Engineer: The target is BamE, an outer membrane protein assembly factor from a Deltaproteobacteria bacterium, and the binder is a helical, 85-residue minibinder.

Target: MRGSAFLTAAIVAAIGTSDAWAARARPEKVPVSKAFRAELVKPGETQSSELAGILGKPYRRVQETAHHEFYFYDLGEGATMDATVSVRSGVVEYVSYLCSESLSDVRQKFAGETAVNRALTTEGAGLTSTLQQVIYEGKGRGYIYEPKTFKVRACIAWAPGKKFDELSQ

Starting binder: MEELVRRFRRLEDRLEALRARFSPAERARLYARLDEALGRFFKGFRPPGGPPYYFHFLFQVLPEPPQIAAVLDAIEAVLREAERE

Here is the predicted structure of the unmutated complex.
């Protein structure tokens, strides 16, 4: 097939510009609410060196403390994700991202696990919003959801056995 | 929504410029001012971590654009004061 071959000849130069082949992950756009790729990150196991292959390039990395570096991702369309990385081990310890799930599916998945709920009430611009946060400490999972619709809006995951409040600080 | 994300990223750039030139004591003071300014918006909880960690939590718990804009205004006010120092 030679029809595209002349574009391919110009593309020999483009091969030089497409340097994201096998040795490193190519950044890619992630659609809004595409929690699937974020779910490939496994806190407690995933190394920070693997993140580029999963999520693409972070728009910002910040080492706020001697112990933790934070990676921030703009997944497009207003979707966001962040990852907290141990400087000492390079292990991802915490992730937070916009997601969409049914709360009933979450409750089924963690049936029998201790759940802690708290209200997340915000005020501003003449509006008051109340969301709920449910935390399954034993599983290292958290969810932010709308109490009226039971729609999950955000997913939080951390290494099992670590306390949520300690890692989110 | 995309415009608010872009605005927040610009505020993050300003925060990083301050962070880069501030001493640890100056950073701690800046973070305390940001935490105080944001505390008016959050009832019964605090956003996890500190600056610059607020970005994703803000968009996760503030679903309405005017609420996000109000929080960004508060962040910007703190940064403007800090930039004069």
């Amino acid at each position: 097939m030679r029809g595209s071959a002349f574009l391919t000849a110009a593309i020999v130069a483009a091969i030089g510009t497409s340097d994201a082949w096998a040795a490193r992950a190519r950044p890619e756009k992630v659609p809004v609410s595409k929690a699937f790729r974020a779910e490939l990150v496994k806190p407690g196991e995933t190394q920070s060196s693997e993140l580029a292959g999963i999520l693409g390039k972070p728009y910002r990395r910040v080492q706020e403390t001697a112990h933790h570096e934070f990676y921030f991702y703009d997944l497009g369309e207003g979707a966001t994700m962040d990852a907290t990385v141990s400087v000492r081990s390079g292990v991802v310890e915490y992730v937070s991202y916009l997601c969409s799930e049914s709360l009933s599916d979450v409750r089924q998945k963690f049936a029998g696990e201790t759940a802690v709920n708290r209200a997340l009430t915000t005020e501003g611009a003449g509006l008051t919003s109340t969301l709920q946060q449910v935390i399954y400490e034993g599983k290292g999972r958290g969810y932010i959801y709308e109490p009226k619709t039971f729609k999950v809006r955000a997913c939080i995951a951390w290494a099992p056995g670590k306390k949520f409040d300690e890692l989110s600080q | 929504m995309e415009e608010l994300v872009r605005r927040f990223r610009r505020l993050e750039d300003r925060l990083e410029a301050l962070r880069a030139r501030f001493s640890p004591a100056e950073r701690a003071r800046l973070y305390a001012r940001l935490d105080e300014a944001l505390g008016r918006f959050f009832k019964g909880f605090r956003p996890p971590g500190g600056p610059p960690y607020y970005f994703h939590f803000l968009f996760q718990v503030l679903p309405e654009p005017p609420q996000i804009a109000a929080v960004l205004d508060a962040i910007e006010a703190v940064l403007r004061e800090a930039e004069r120092e």

What is the site like?

Analyst: It is mostly strands, with charged target residues such as Arg60 and Glu64 and nonpolar ones such as Leu120 and Ile144. All structures here, and all verdicts on binding, are computed rather than measured.

Engineer: The starting binder is our baseline. How do tryptophan in place of Tyr53, alanine in place of Phe59 and arginine in place of Gln60 look for binding?

Analyst: Unremarkable, with predicted binding about unchanged. Arg60 trades glutamine's hydrogen bond to target Ser96 for one to Thr80 and a salt bridge with Asp82, while Trp53 largely leaves target Glu64. Gains and losses may cancel.

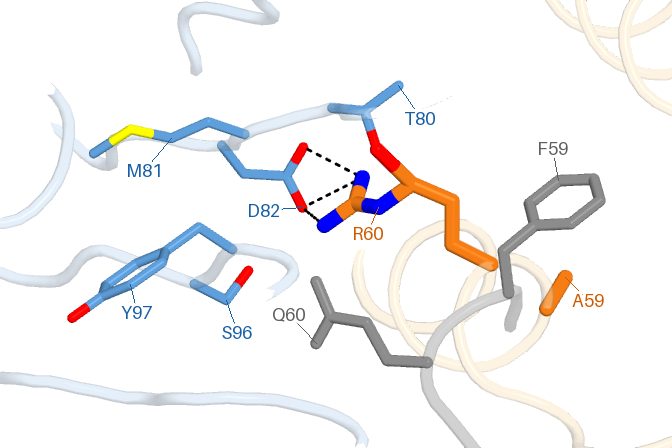
Arginine in place of Gln60 and alanine in place of Phe59 near target Asp82 and Ser96, with old side chains gray, new ones orange and target residues blue. Each close-up shows one of several predicted models, with close polar atoms joined by dashes; the text goes by what most predictions agree on, which may be fewer bonds.

Engineer: True or false: glutamine in place of Arg9, tyrosine in place of Phe55 and asparagine in place of Glu64 weaken binding.

Analyst: False; predicted binding barely shifts. Neutral Gln9 loses the salt bridge with target Asp74, but Asn64 hydrogen-bonds to target Ser129, perhaps compensating.

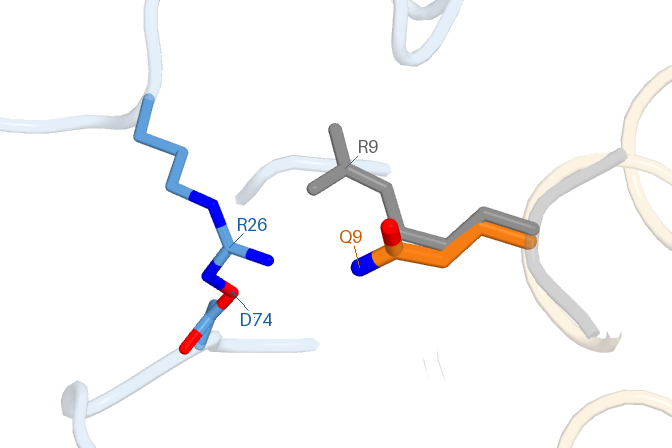
Glutamine in place of Arg9, with target Arg26 and Asp74.

Engineer: Are methionine in place of Arg19, isoleucine in place of Phe55 and tyrosine in place of His56 harmful or helpful?

Analyst: Harmful, by prediction. Arg19 pairs with target Glu64 in the baseline, and His56 hydrogen-bonds to target Asp82. Losing these may matter, but the candidate cannot be placed reliably.

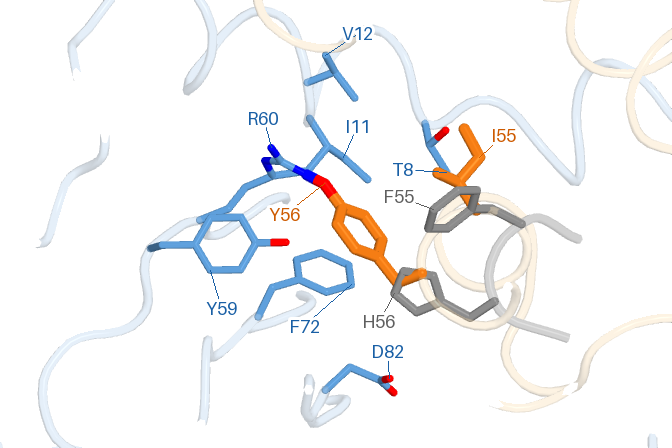
Tyrosine in place of His56 and isoleucine in place of Phe55, with target Phe72 and Asp82.

Engineer: True or false: with threonine in place of Glu2, glutamate in place of Gln60 and aspartate in place of Gln67, binding is looser than the baseline's.

Analyst: True, far looser in the prediction. The glutamines hydrogen-bond to target Ser96 and Ser129, and acidic replacements cannot normally donate such bonds. With no dependable pose, that remains conjecture.

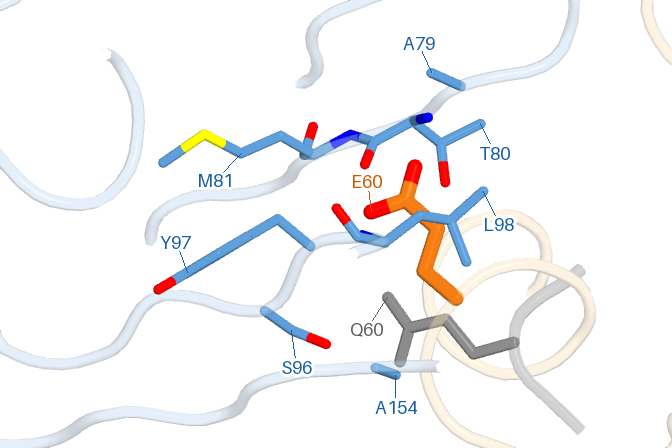
Glutamate in place of Gln60, overlaid on the baseline pose near target Thr80 and Ser96.

Engineer: How do alanine in place of Val5, asparagine in place of Glu16 and asparagine in place of Gln60 look?

Analyst: Very poor; predicted binding deteriorates sharply. Glu16 normally rests against target Arg60, and the shorter Asn60 might not reach target Ser96. The pose is too uncertain to tell.

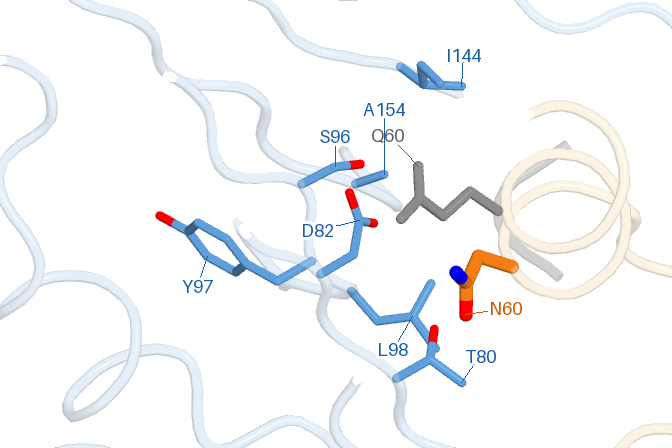
Asparagine in place of Gln60, overlaid on the baseline pose near target Asp82 and Ser96.

Engineer: True or false: arginine in place of Glu2, isoleucine in place of Glu16 and tryptophan in place of Phe55 make a weaker binder.

Analyst: False; modelled binding holds about level. Ile16 lies against target Arg60 as glutamate does, suggesting that charge is dispensable there. The other two positions stay off the interface.

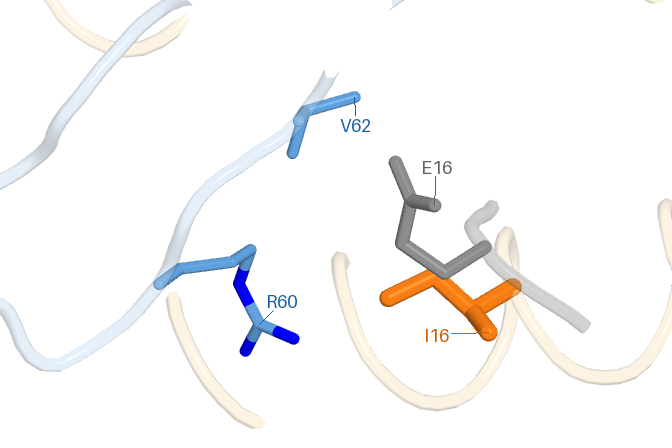
Isoleucine in place of Glu16, with target Arg60 and Val62.

Engineer: Are leucine in place of Phe45, methionine in place of Pro63 and glutamate in place of Ala70 harmful or helpful?

Analyst: Helpful, the prediction says, so this becomes the baseline. Leu45 stays against target Leu120. The longer Met63 reaches target Thr122, and Glu70 hydrogen-bonds to the backbone of target Ala125, which alanine only grazes. A closer fit along this strand and loop may outweigh hydrogen bonds lost elsewhere.

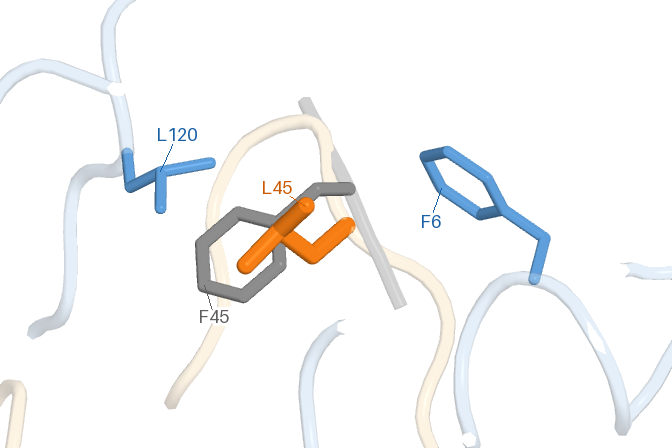
Leucine in place of Phe45, with target Phe6 and Leu120.

Engineer: True or false: with isoleucine in place of Glu2, histidine in place of Tyr54 and methionine in place of Gln60, it binds less tightly.

Analyst: True, as modelled. His54 gains contact with target Phe70, but the binder shifts, and its Leu62 loses packing with target Leu120 and a backbone hydrogen bond to Thr122. The cost may be indirect.

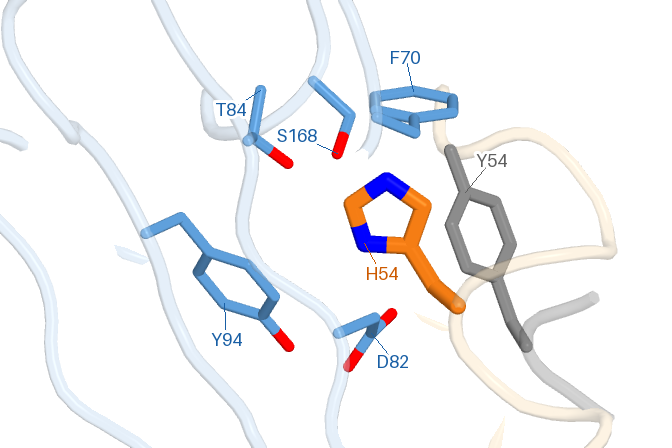
Histidine in place of Tyr54, with target Phe70 and Tyr94.

Engineer: How do tyrosine in place of Phe41, alanine in place of Leu45 and alanine in place of Leu62 look?

Analyst: Unremarkable; predicted binding is much the same. Ala62 sheds packing with target Thr122 and Leu131, but Tyr41 keeps its backbone pairing with target Glu123, and Ala45 adds one with target Ala119. Backbone bonds may cushion the smaller side chains.

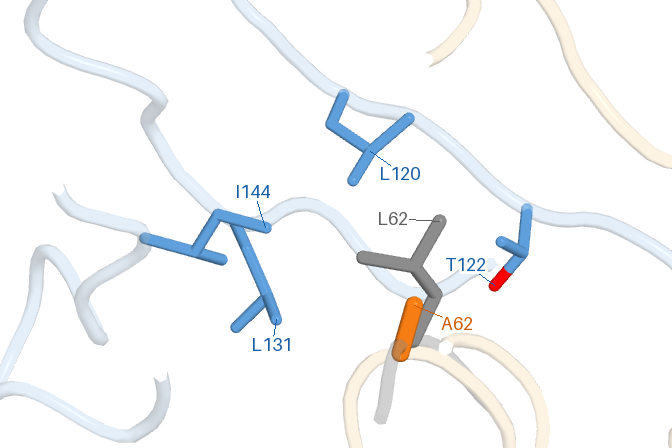
Alanine in place of Leu62, with target Leu120, Thr122, Leu131 and Ile144.

Engineer: True or false: leucine in place of Arg9, tyrosine in place of Val61 and leucine in place of Met63 weaken binding.

Analyst: True, it is predicted to weaken. Val61 nestles against target Ile144 and Ala154, where tyrosine could be too bulky. But no trustworthy pose emerges, and positions 9 and 63 also touch the target.

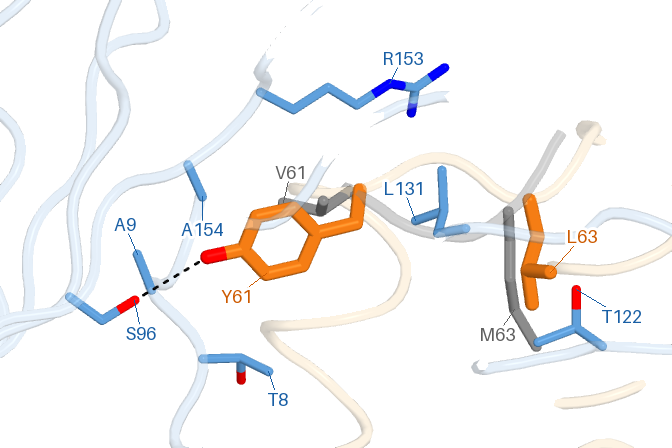
Tyrosine in place of Val61 and leucine in place of Met63, with target Thr122 and Ala154.

Engineer: Are arginine in place of Ala28, threonine in place of Asp35 and isoleucine in place of Phe59 harmful or helpful?

Analyst: Helpful, computationally, and all three enter the baseline. None holds a target contact before or after, so the cause is unclear. The pose does shift, restoring bonds from binder Arg19 and Tyr31 to target Glu64.

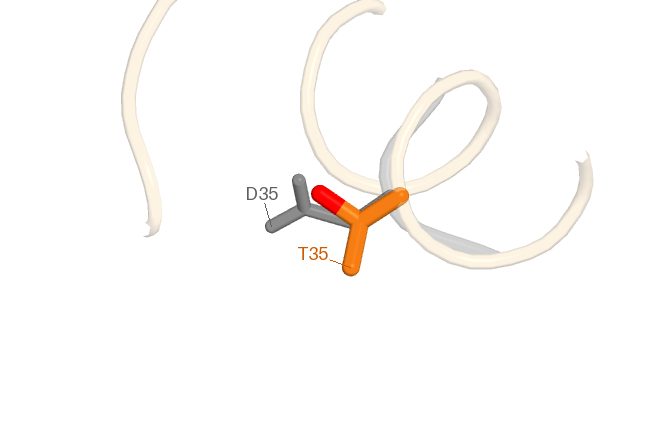
Threonine in place of Asp35, with no target residue close enough to draw.

Engineer: True or false: with valine in place of Pro47, phenylalanine in place of Tyr54 and glutamate in place of Ala77, binding is less tight.

Analyst: True, by prediction. Tyr54 now sits against target Phe70 and Phe72, whereas Phe54 finds no lasting partner, a plausible cost. Positions 47 and 77 remain clear of the target.

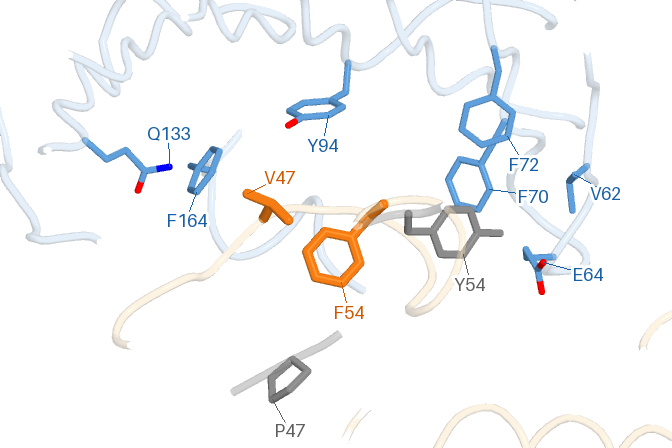
Phenylalanine in place of Tyr54 and valine in place of Pro47, with target Phe70, Phe72 and Phe164.

Engineer: How do valine in place of Pro47 and phenylalanine in place of both Tyr54 and His56 look?

Analyst: Very promising: predicted binding improves greatly, giving a new baseline. In a shifted pose, Phe54 meets target Ser96 and Phe164, a nonpolar partner suited to its ring. Val47 brushes Phe164, while Phe56 gives up histidine's contact with target Thr80. The previous candidate shares two of these mutations, so their effect seems to depend on having Phe56, lacking Glu77, or both.

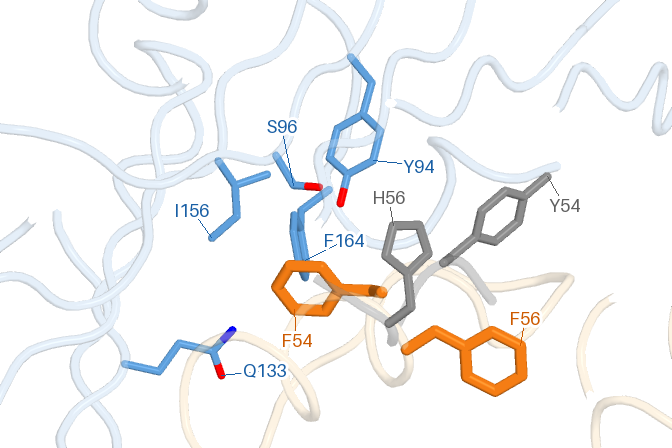
Phenylalanine in place of Tyr54 and His56, with target Ser96, Ile156 and Phe164.

Engineer: True or false: methionine in place of Lys43, tyrosine in place of Leu45 and alanine in place of Pro48 make a weaker binder.

Analyst: True, much weaker as modelled. Met43 and Tyr45 add contacts around target Thr121, but Ala48 loses proline's packing against target Phe164 and Leu167. Proline's rigid ring may also brace this binder loop, though no mutation is isolated.

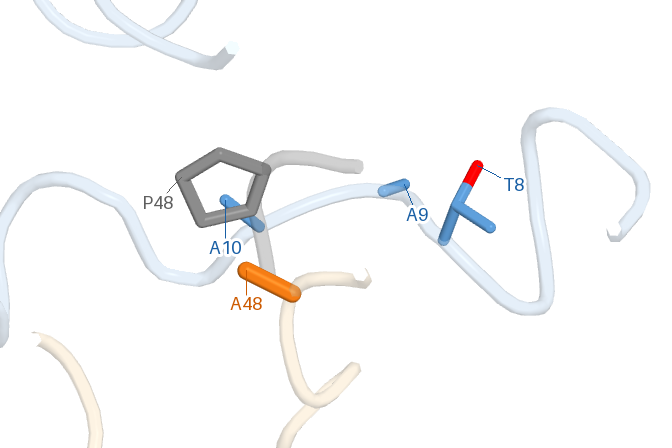
Alanine in place of Pro48, with target Thr8, Ala9 and Ala10.

Engineer: Are tyrosine in place of Phe57, phenylalanine in place of Gln60 and leucine in place of Glu64 harmful or helpful?

Analyst: Helpful in the prediction, so they join the baseline. Tyr57 keeps the ring's packing on target Ser96, Tyr97 and Ala154, and adds hydrogen bonds to the backbone of Tyr97 and Cys155, plausibly through its hydroxyl. Position 60 moves from target Thr80 to Gly78, and position 64 loosens from target Leu127.

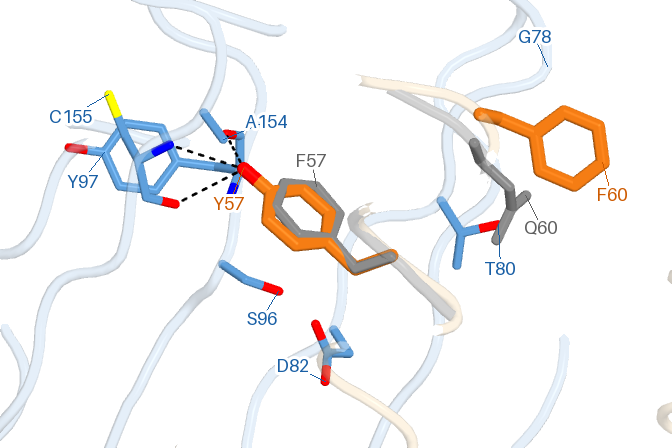
Tyrosine in place of Phe57 and phenylalanine in place of Gln60, with target Gly78, Tyr97 and Cys155.

Engineer: True or false: with glutamine in place of Arg46, phenylalanine in place of Tyr57 and alanine in place of Leu62, it binds less tightly than the baseline.

Analyst: True, predicted binding falls. Gln46 escapes the like charge of target Arg118 but forfeits salt bridges with Glu137 and Asp165. Phe57 loses tyrosine's hydrogen bonds, and Ala62 only skims leucine's nonpolar patch. Ala62 is tolerated in an earlier candidate, so the other losses may matter more.

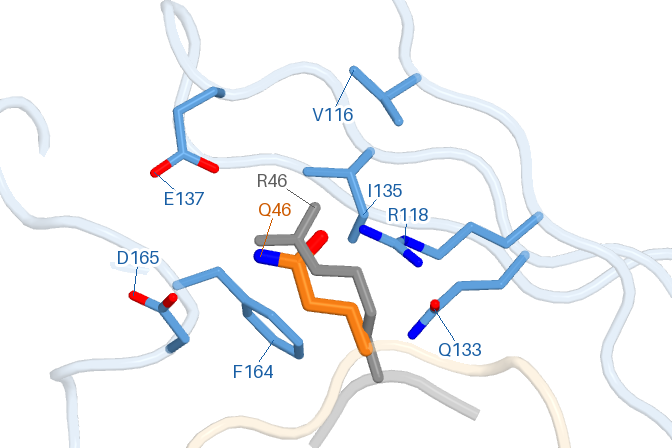
Glutamine in place of Arg46, with target Arg118, Glu137 and Asp165.

Engineer: Which design comes out best overall?

Analyst: The baseline carrying Tyr57, Phe60 and Leu64. It has a confidently modelled interface and is predicted to bind far better than the start.

Final binder: MEELVRRFRRLEDRLEALRARFSPAERRRLYARLTEALGRFFKGLRVPGGPPYFFFYLIFVLMLPPQIAEVLDAIEAVLREAERE

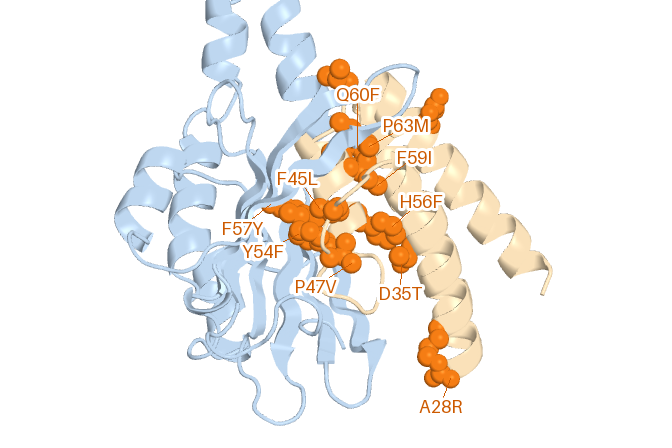
The final complex, with the target pale blue, the binder pale orange and side chains that differ from the start as orange spheres.

Engineer: What does this target want from a binder?

Analyst: The predictions favor a binder loop whose positions 41 and 43 pair backbone to backbone with target Glu123 and Thr121. They favor a positive charge at 46 for target Glu137 and Asp165, and proline at 48 against target Phe164 and Leu167.

In the binder's third helix, they favor phenylalanine at 54 for target Phe164, accompanied by Phe56; tyrosine at 57 to bond with the target's backbone; and aliphatic residues at 61 and 62 against target Ala154 and Leu131. Binder Arg9, Asp13 and Arg19 complement target Asp74, Arg60 and Glu64, while binder Glu70 reaches the backbone of target Ala125.

They argue against combinations that shrink Pro48, enlarge Val61, put glutamate or asparagine at 60, or remove Arg46's charge along with Tyr57's hydroxyl. Because mutations come in groups, each position's role remains an inference.